# A minibinder on the surface of a response regulator

The surface this binder covers runs along a helix with exposed aromatic and aliphatic side chains and extends onto neighboring loops, including a cluster of aspartates. It belongs to a response regulator from Flavobacteriales, and the sequence shown may be one domain of that protein.

Target sequence: MTHATKRFLLVDDDPNYNFINKVLLKRSFNEVHIDDFTVPEEGLEFIKSETSPNSPNGKTILLLDINMPIISGWEFLKAFELFDASIKDQYNIYILSSSIDPSDMNRANSNPRVIDFLEKPLNKEILLKIFG

Starting binder, 94 residues: SKLKRKNDKLVKEVKKAIKKKKSNMTPQLLGLIRYAYNGILGTMKTAEYYKNLAKKSKKAGDYKLFKAAKKMYEHLLDKINGSGKALLQLAEAQ

A model of the two together, with the target as the first chain:
């Protein structure tokens, strides 16, 4: 893991949060590849077009905001579930939220593709602990 | 609102953290952090626009527009809180 480029996909309608997270990720890891989308439909199209199911460096880390106005993170996950298994298996999904709501936590915990439900903001210590 | 007041305080804390920590930053990092700070200020202005739109539309009896404008205002307040906390932690870590 320490010799592989880490791959992140950020989906959040807030361009400020995407920008800050990119700065943080680049400062936390030596080699990182980041794709980010403020329009969740574009993020879904990016995932659908992925053709590299056998990455030797492990899965792509999807950081997904749930609070998005046109397509929520939950609707994003529903659409993601319709993709081929070879695509879906390339992603480890983390849901991000600015506030903890027990019903959102329970919903996240019931989805087997969701690794964890995390409160914003992330920091270097958390990133290294989870992804380091 | 309560979240509005939290955000106003948070943005002041971000500004203070940048000022306190700027000598610990490369010019490149300081530039990135200031760019993000200005982005958050821009989102705050957009939130105020929707707050005022909600007030005007409610007064005019346009309850469909009122509901949509209020939802967008509350959404933007949530986004400001999230990105503001992220920027505060980034700045304070320097």
């Amino acid at each position: 893991m320490t010799h592989a480029t880490k791959r992140f996909l950020l989906v959040d309608d807030d361009p400020n949060y995407n920008f800050i997270n990119k700065v943080l990720l680049k400062r936390s890891f030596n080699e990182v590849h980041i794709d980010d989308f403020t329009v969740p439909e574009e993020g879904l199209e990016f995932i659908k077009s992925e053709t590299s199911p056998n990455s030797p460096n492990g899965k792509t880390i999807l950081l997904l905001d749930i609070n998005m106005p046109i397509i929520s993170g939950w609707e994003f996950l529903k659409a993601f579930e319709l993709f081929d298994a070879s695509i879906k298996d390339q992603y480890n999904i983390y849901i991000l939220s600015s506030s903890i709501d027990p019903s959102d936590m329970n919903r996240a915990n019931s989805n087997p593709r969701v690794i964890d439900f995390l409160e914003k903001p992330l920091n270097k210590e958390i990133l290294l602990k989870i992804f380091g | 609102s309560k979240l509005k007041r939290k955000n106003d305080k948070l943005v002041k804390e971000v500004k203070k953290a940048i000022k306190k920590k700027k000598s610990n930053m490369t010019p490149q990092l300081l530039g990135l952090i200031r760019y993000a700070y200005n982005g958050i200020l821009g989102t705050m202005k957009t939130a105020e626009y929707y707050k005022n739109l909600a007030k005007k539309s409610k007064k005019a009896g346009d309850y469909k527009l009122f509901k949509a404008a209020k939802k967008m205002y509350e959404h933007l307040l949530d986004k400001i809180n999230g990105s503001g906390k992220a920027l505060l932690q980034l700045a304070e870590a320097q």

All structures and outcomes here are computed, so better and worse reflect predictions and not measured affinities. Each trial makes one swap in the binder and is compared with the best design so far.

## The middle of the interface

Problem 1. What happens with A36->V, in helix 2 of the binder?

Solution. The variant is predicted to bind far worse than the start. A36 rests against target F19 and I20, whereas with valine the binder cannot be placed reliably. The space probably fits a methyl group but not a branched side chain. Alanine stays.

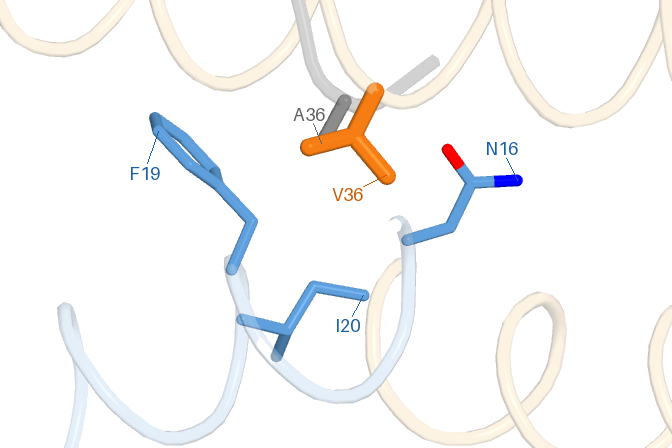
A36->V with target N16, F19 and I20, showing the old side chain in gray, the new one in orange and target residues in blue. The close-ups each come from a single predicted structure, whose polar contacts are dashed; the description keeps to bonds found in a majority of the models.

Problem 2. How does A86->F, in helix 3, fare?

Solution. Predicted affinity falls, and the swap is dropped. A86 lies against target Y17. Aromatic rings can stack, but here the binder changes pose and F86 finds no stable partner, suggesting that the ring does not fit where the methyl did.

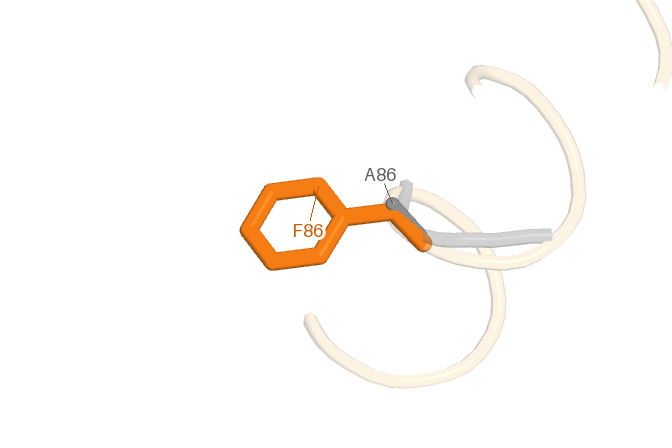
A86->F, with the old binder laid onto the new pose and no target residue near enough to draw.

Problem 3. I40->R puts a positive charge on helix 2. What follows?

Solution. The design scores far below the start. I40 packs against target N16, while R40, in an altered pose, has no lasting contact with the target. A long, charged side chain may be hard to accommodate at this packed position, so isoleucine is retained.

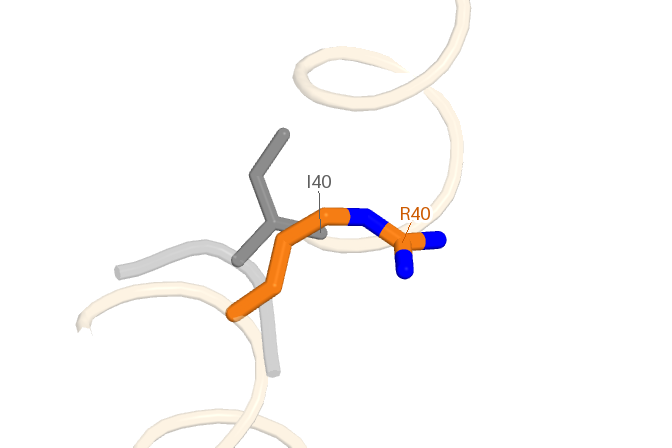
I40->R, with the old binder overlaid on the new pose and no target residue in drawing range.

Problem 4. What does adding a hydroxyl through A86->S do?

Solution. The binder is predicted to bind more weakly, and A86 remains. The pose changes and this position loses target Y17. Since both small, polar serine and bulky phenylalanine fall short, the site seems to prefer something both small and nonpolar.

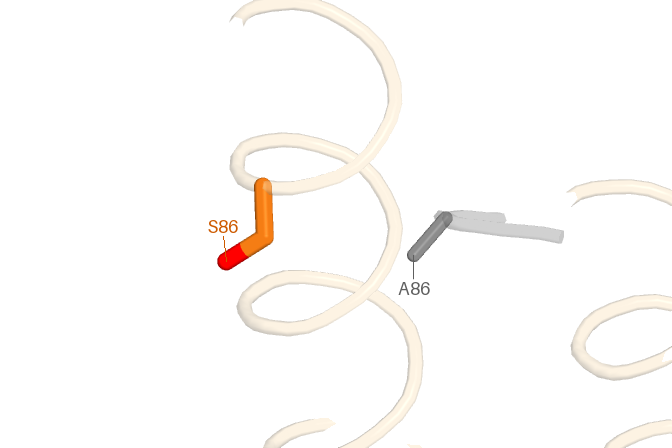
A86->S, with the old binder superposed on the new pose and no target residue close enough to show.

## Along helices 2 and 3

Problem 5. G39->N adds a side chain to helix 2. How does it compare?

Solution. It scores below the start and is set aside. The backbone of G39 hydrogen-bonds to target N16. With asparagine the binder sits differently, and N39 only grazes target N67, S97, S98 and S99. Glycine plausibly leaves the room that N16 needs to reach the backbone.

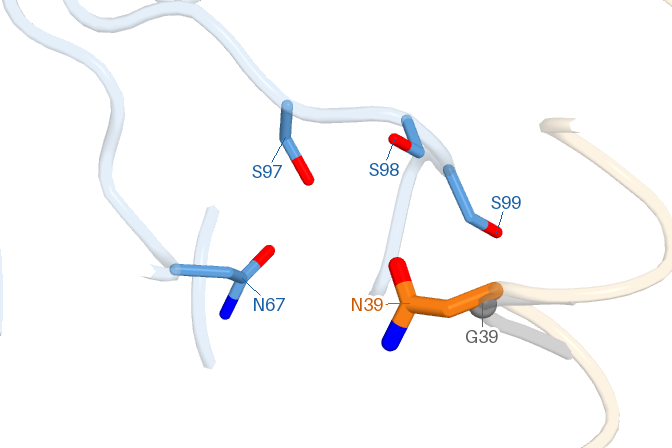
G39->N with target N67, S97, S98 and S99, the old binder laid onto the new pose.

Problem 6. What is the effect of L90->I, toward the end of helix 3?

Solution. The variant is predicted to bind worse, so leucine stays. L90 leans on target V23, but I90 holds no steady contact in the changed pose. The residues are isomers, which points to shape as the cause: isoleucine branches closer to the backbone.

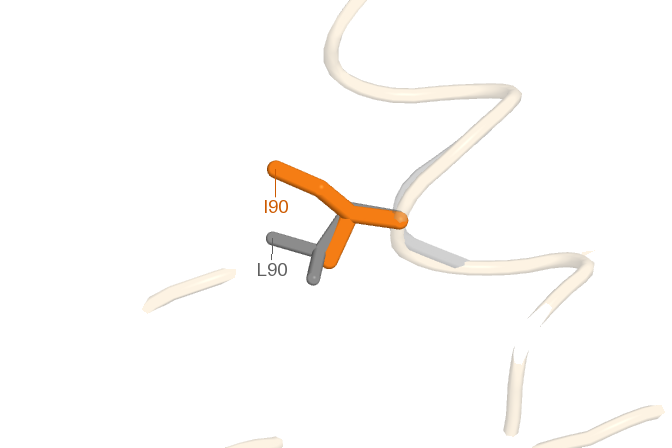
L90->I, with the old binder overlaid on the new pose and no target residue near enough to draw.

Problem 7. How does the design respond to L87->K in helix 3?

Solution. Predicted affinity falls steeply, and L87 is kept. Leucine meets target I20 in a hydrophobic contact, which lysine loses as the binder moves. Burying a charged amine against I20 would probably be costly.

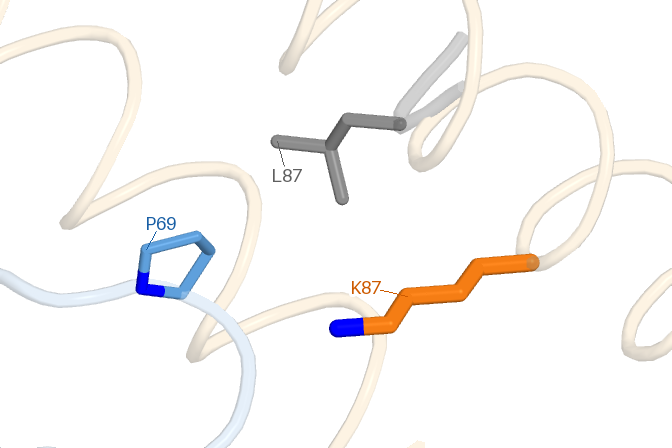
L87->K with target P69, the old binder laid onto the new pose.

Problem 8. What comes of G82->T, also in helix 3?

Solution. It is predicted to bind better and becomes the best design so far. G82 only brushes target Y17, while threonine packs against Y17, K120 and P121. Binder A86 also gains target P121, although binder Q89 loses that contact and binder S83 loses its hydrogen bond to target D14. Filling a gap between the target's helix and loop appears to outweigh those losses.

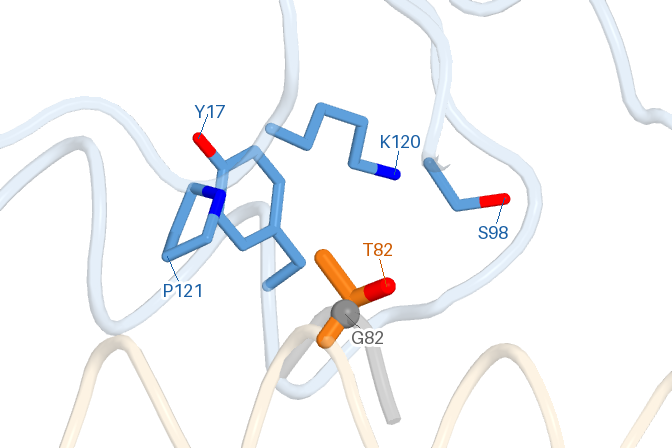
G82->T with target Y17, S98, K120 and P121.

## Outlying positions and the region around target N16 and Y17

Problem 9. With T82 in place, what does N24->H in helix 1 do?

Solution. Predicted binding is about the same, and the swap is not adopted. Neither residue consistently reaches the target, which likely explains the indifference.

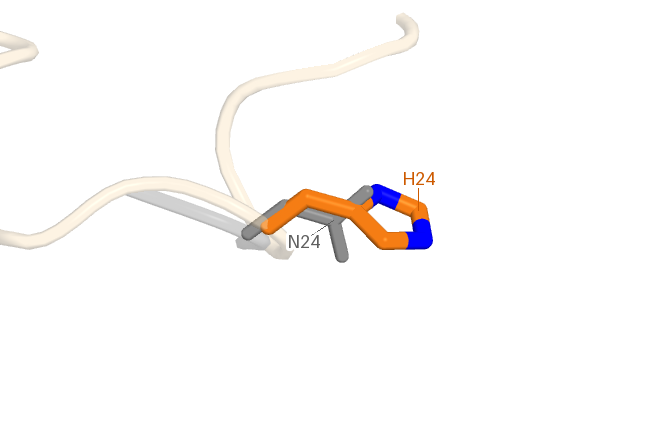
N24->H, with no target residue close enough to draw.

Problem 10. How does G31->A, in helix 2, compare?

Solution. It scores about level with the best design so far, which keeps G31. Neither residue has a stable target contact. Alanine generally favors a helix more than glycine does, but no benefit shows here.

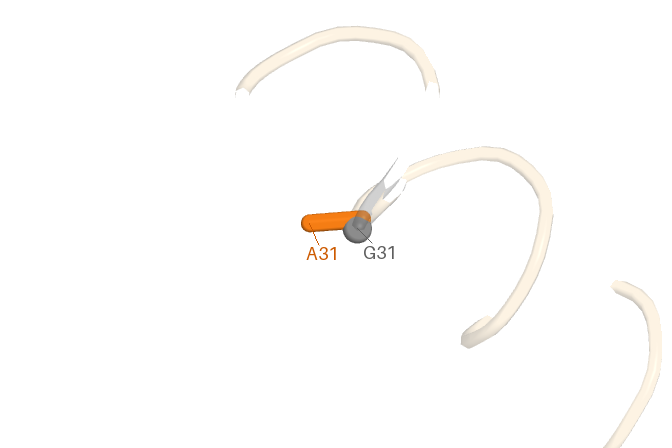
G31->A, with no target residue in drawing range.

Problem 11. T43->S removes a methyl group from helix 2. What is the result?

Solution. Predicted affinity is essentially unchanged. Both residues hydrogen-bond to target N16, so the methyl seems dispensable while the hydroxyl remains. T43 carries on.

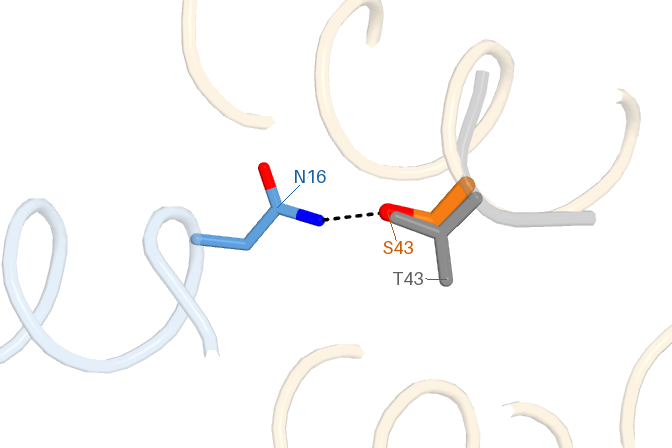
T43->S with target N16.

Problem 12. A86->G removes a methyl group from helix 3. What is the result?

Solution. The variant is predicted to bind far more weakly and is discarded. A86 now touches target Y17 and P121, and glycine keeps neither contact as the pose changes. Lost packing and a more flexible helix may both contribute. Alongside the phenylalanine and serine results, this suggests a site closely fitted to alanine.

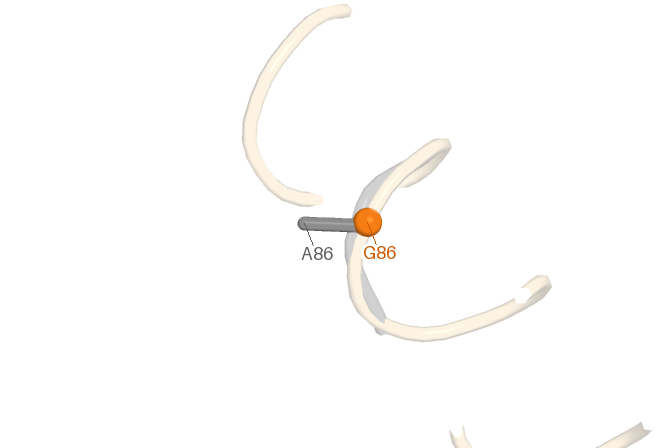
A86->G, with the old binder superposed on the new pose and no target residue near enough to show.

## The edges near target V23, R27 and S98

Problem 13. L32->D puts a negative charge on helix 2. What follows?

Solution. Predicted affinity rises, and D32 joins T82 in the best design so far. Aspartate lies against target F19 and V23 as leucine did, and binder A86 gains a contact with target I20. The binder may settle a little differently, but the contacts do not explain why a carboxylate is favored beside nonpolar residues.

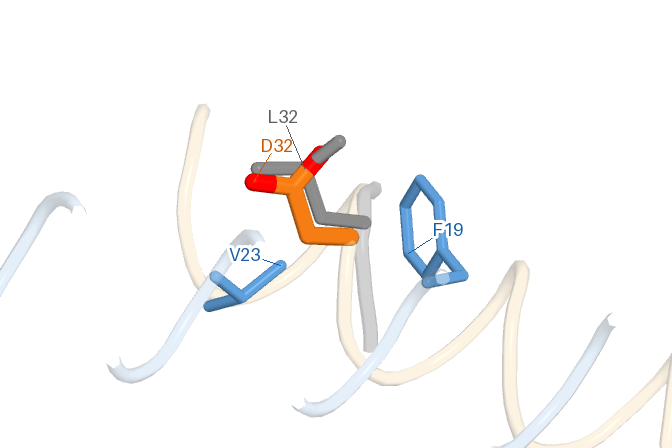
L32->D with target F19 and V23.

Problem 14. What happens when L90->A shortens a side chain on helix 3?

Solution. The design is predicted to bind far worse, so L90 stays. By now leucine only skims target V23, L24 and R27, and alanine just reaches L24. Elsewhere, binder T82 loses its packing against target Y17, and binder Q94 loses its hydrogen bond to target R27. Since isoleucine also scores lower here, leucine's shape may help seat the whole helix despite its light contacts.

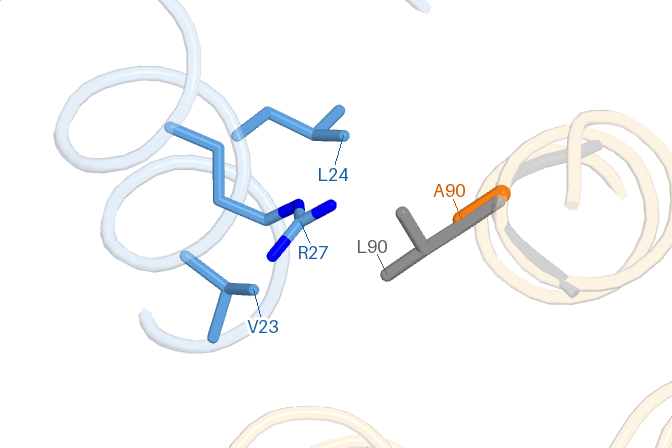
L90->A with target V23, L24 and R27.

Problem 15. How does L29->F, in helix 2, fare?

Solution. It scores about the same, and L29 is retained. Leucine rests on target R27, and phenylalanine reaches V23 as well. Binder L90 also gains packing against V23, but binder A86 loses target I20 and binder Q89 loses its hydrogen bond to target N123. The gains and losses may cancel.

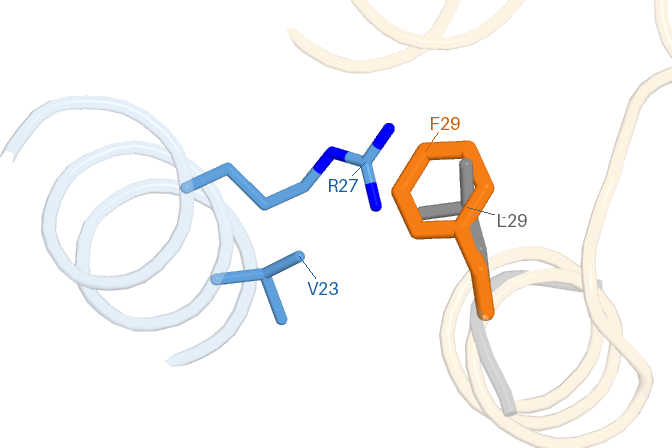
L29->F with target V23 and R27.

Problem 16. What does removing a charge from helix 3 with D78->I do?

Solution. Predicted binding holds roughly steady, and the swap is not carried forward. D78 hydrogen-bonds to target S98, which isoleucine barely reaches. That bond seems to add little, perhaps because water can satisfy the same groups.

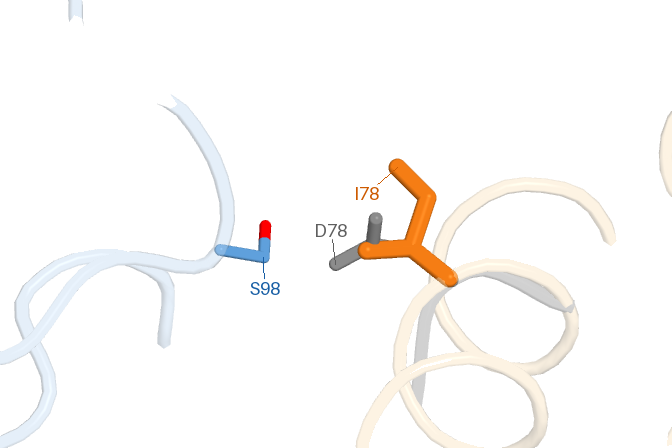
D78->I with target S98.

Problem 17. What is the effect of L29->I in helix 2?

Solution. The variant is predicted to bind about as well, and leucine remains. Both isomers pack against target R27. Together with phenylalanine, they suggest that this position accepts several hydrophobic shapes.

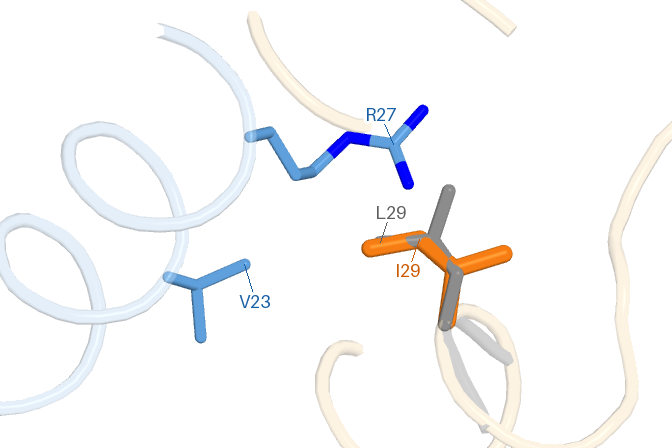
L29->I with target V23 and R27.

Problem 18. How does the design respond to D78->Y in helix 3?

Solution. Predicted affinity hardly moves, and D78 stays. The hydrogen bond to target S98 disappears, and tyrosine makes no lasting contact in its place. As with isoleucine, the bond appears dispensable.

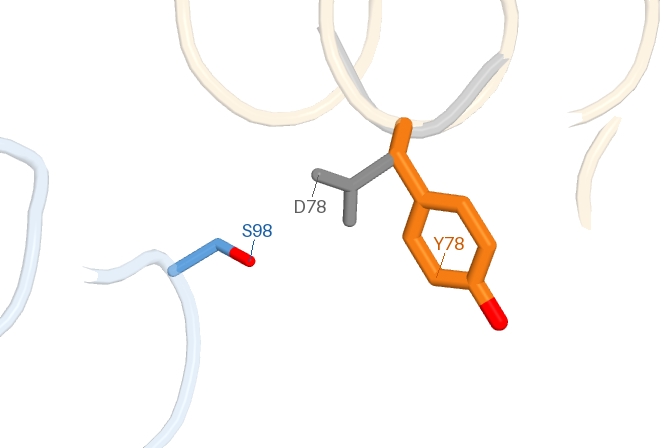
D78->Y with target S98.

## The whole interface

The overall best design is G82->T + L32->D, which is predicted to bind far more tightly than the start and has a confidently modelled interface.

Final sequence: SKLKRKNDKLVKEVKKAIKKKKSNMTPQLLGDIRYAYNGILGTMKTAEYYKNLAKKSKKAGDYKLFKAAKKMYEHLLDKINTSGKALLQLAEAQ

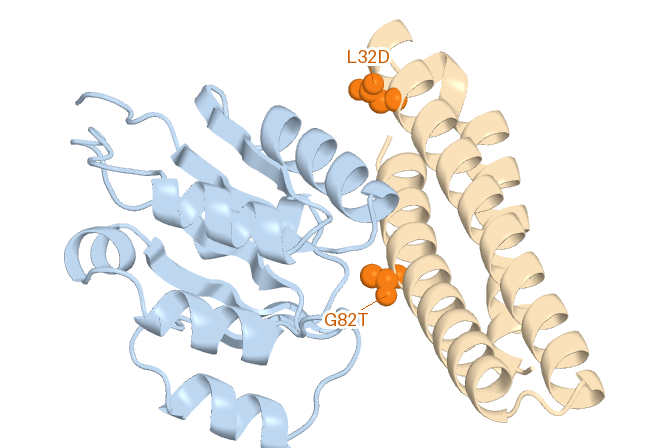
The final complex, with the target in pale blue, the binder in pale orange and the side chains changed by G82->T + L32->D as orange spheres.

The predictions favor a binder whose helices 2 and 3 fit closely around target N16, Y17, F19, I20 and V23. That fit calls for small binder residues at the tight spots: alanine at 36 against F19 and I20, glycine at 39 beside N16, and alanine at 86 against Y17, I20 and P121. Larger nonpolar side chains are favored around them, with isoleucine at 40 and leucine at 87 and 90. Threonine is preferred to glycine at 82, where it reaches target Y17 and K120, and aspartate is preferred to leucine at 32 for reasons that remain unclear.

Among the polar contacts, binder K79 forms modelled salt bridges with target D12, D13 and D65, and binder H75, Q89 and Q94 hydrogen-bond to target D13, N123 and R27, respectively. No trial swaps these binder residues, so their importance is untested. Either threonine or serine serves at 43, and positions 24, 29, 31 and 78 tolerate the swaps tried without a predicted gain.

The predictions argue against adding bulk at 36 or 39, making 86 larger, smaller or polar, placing a positive charge at 40 or 87, and shortening or reshaping L90.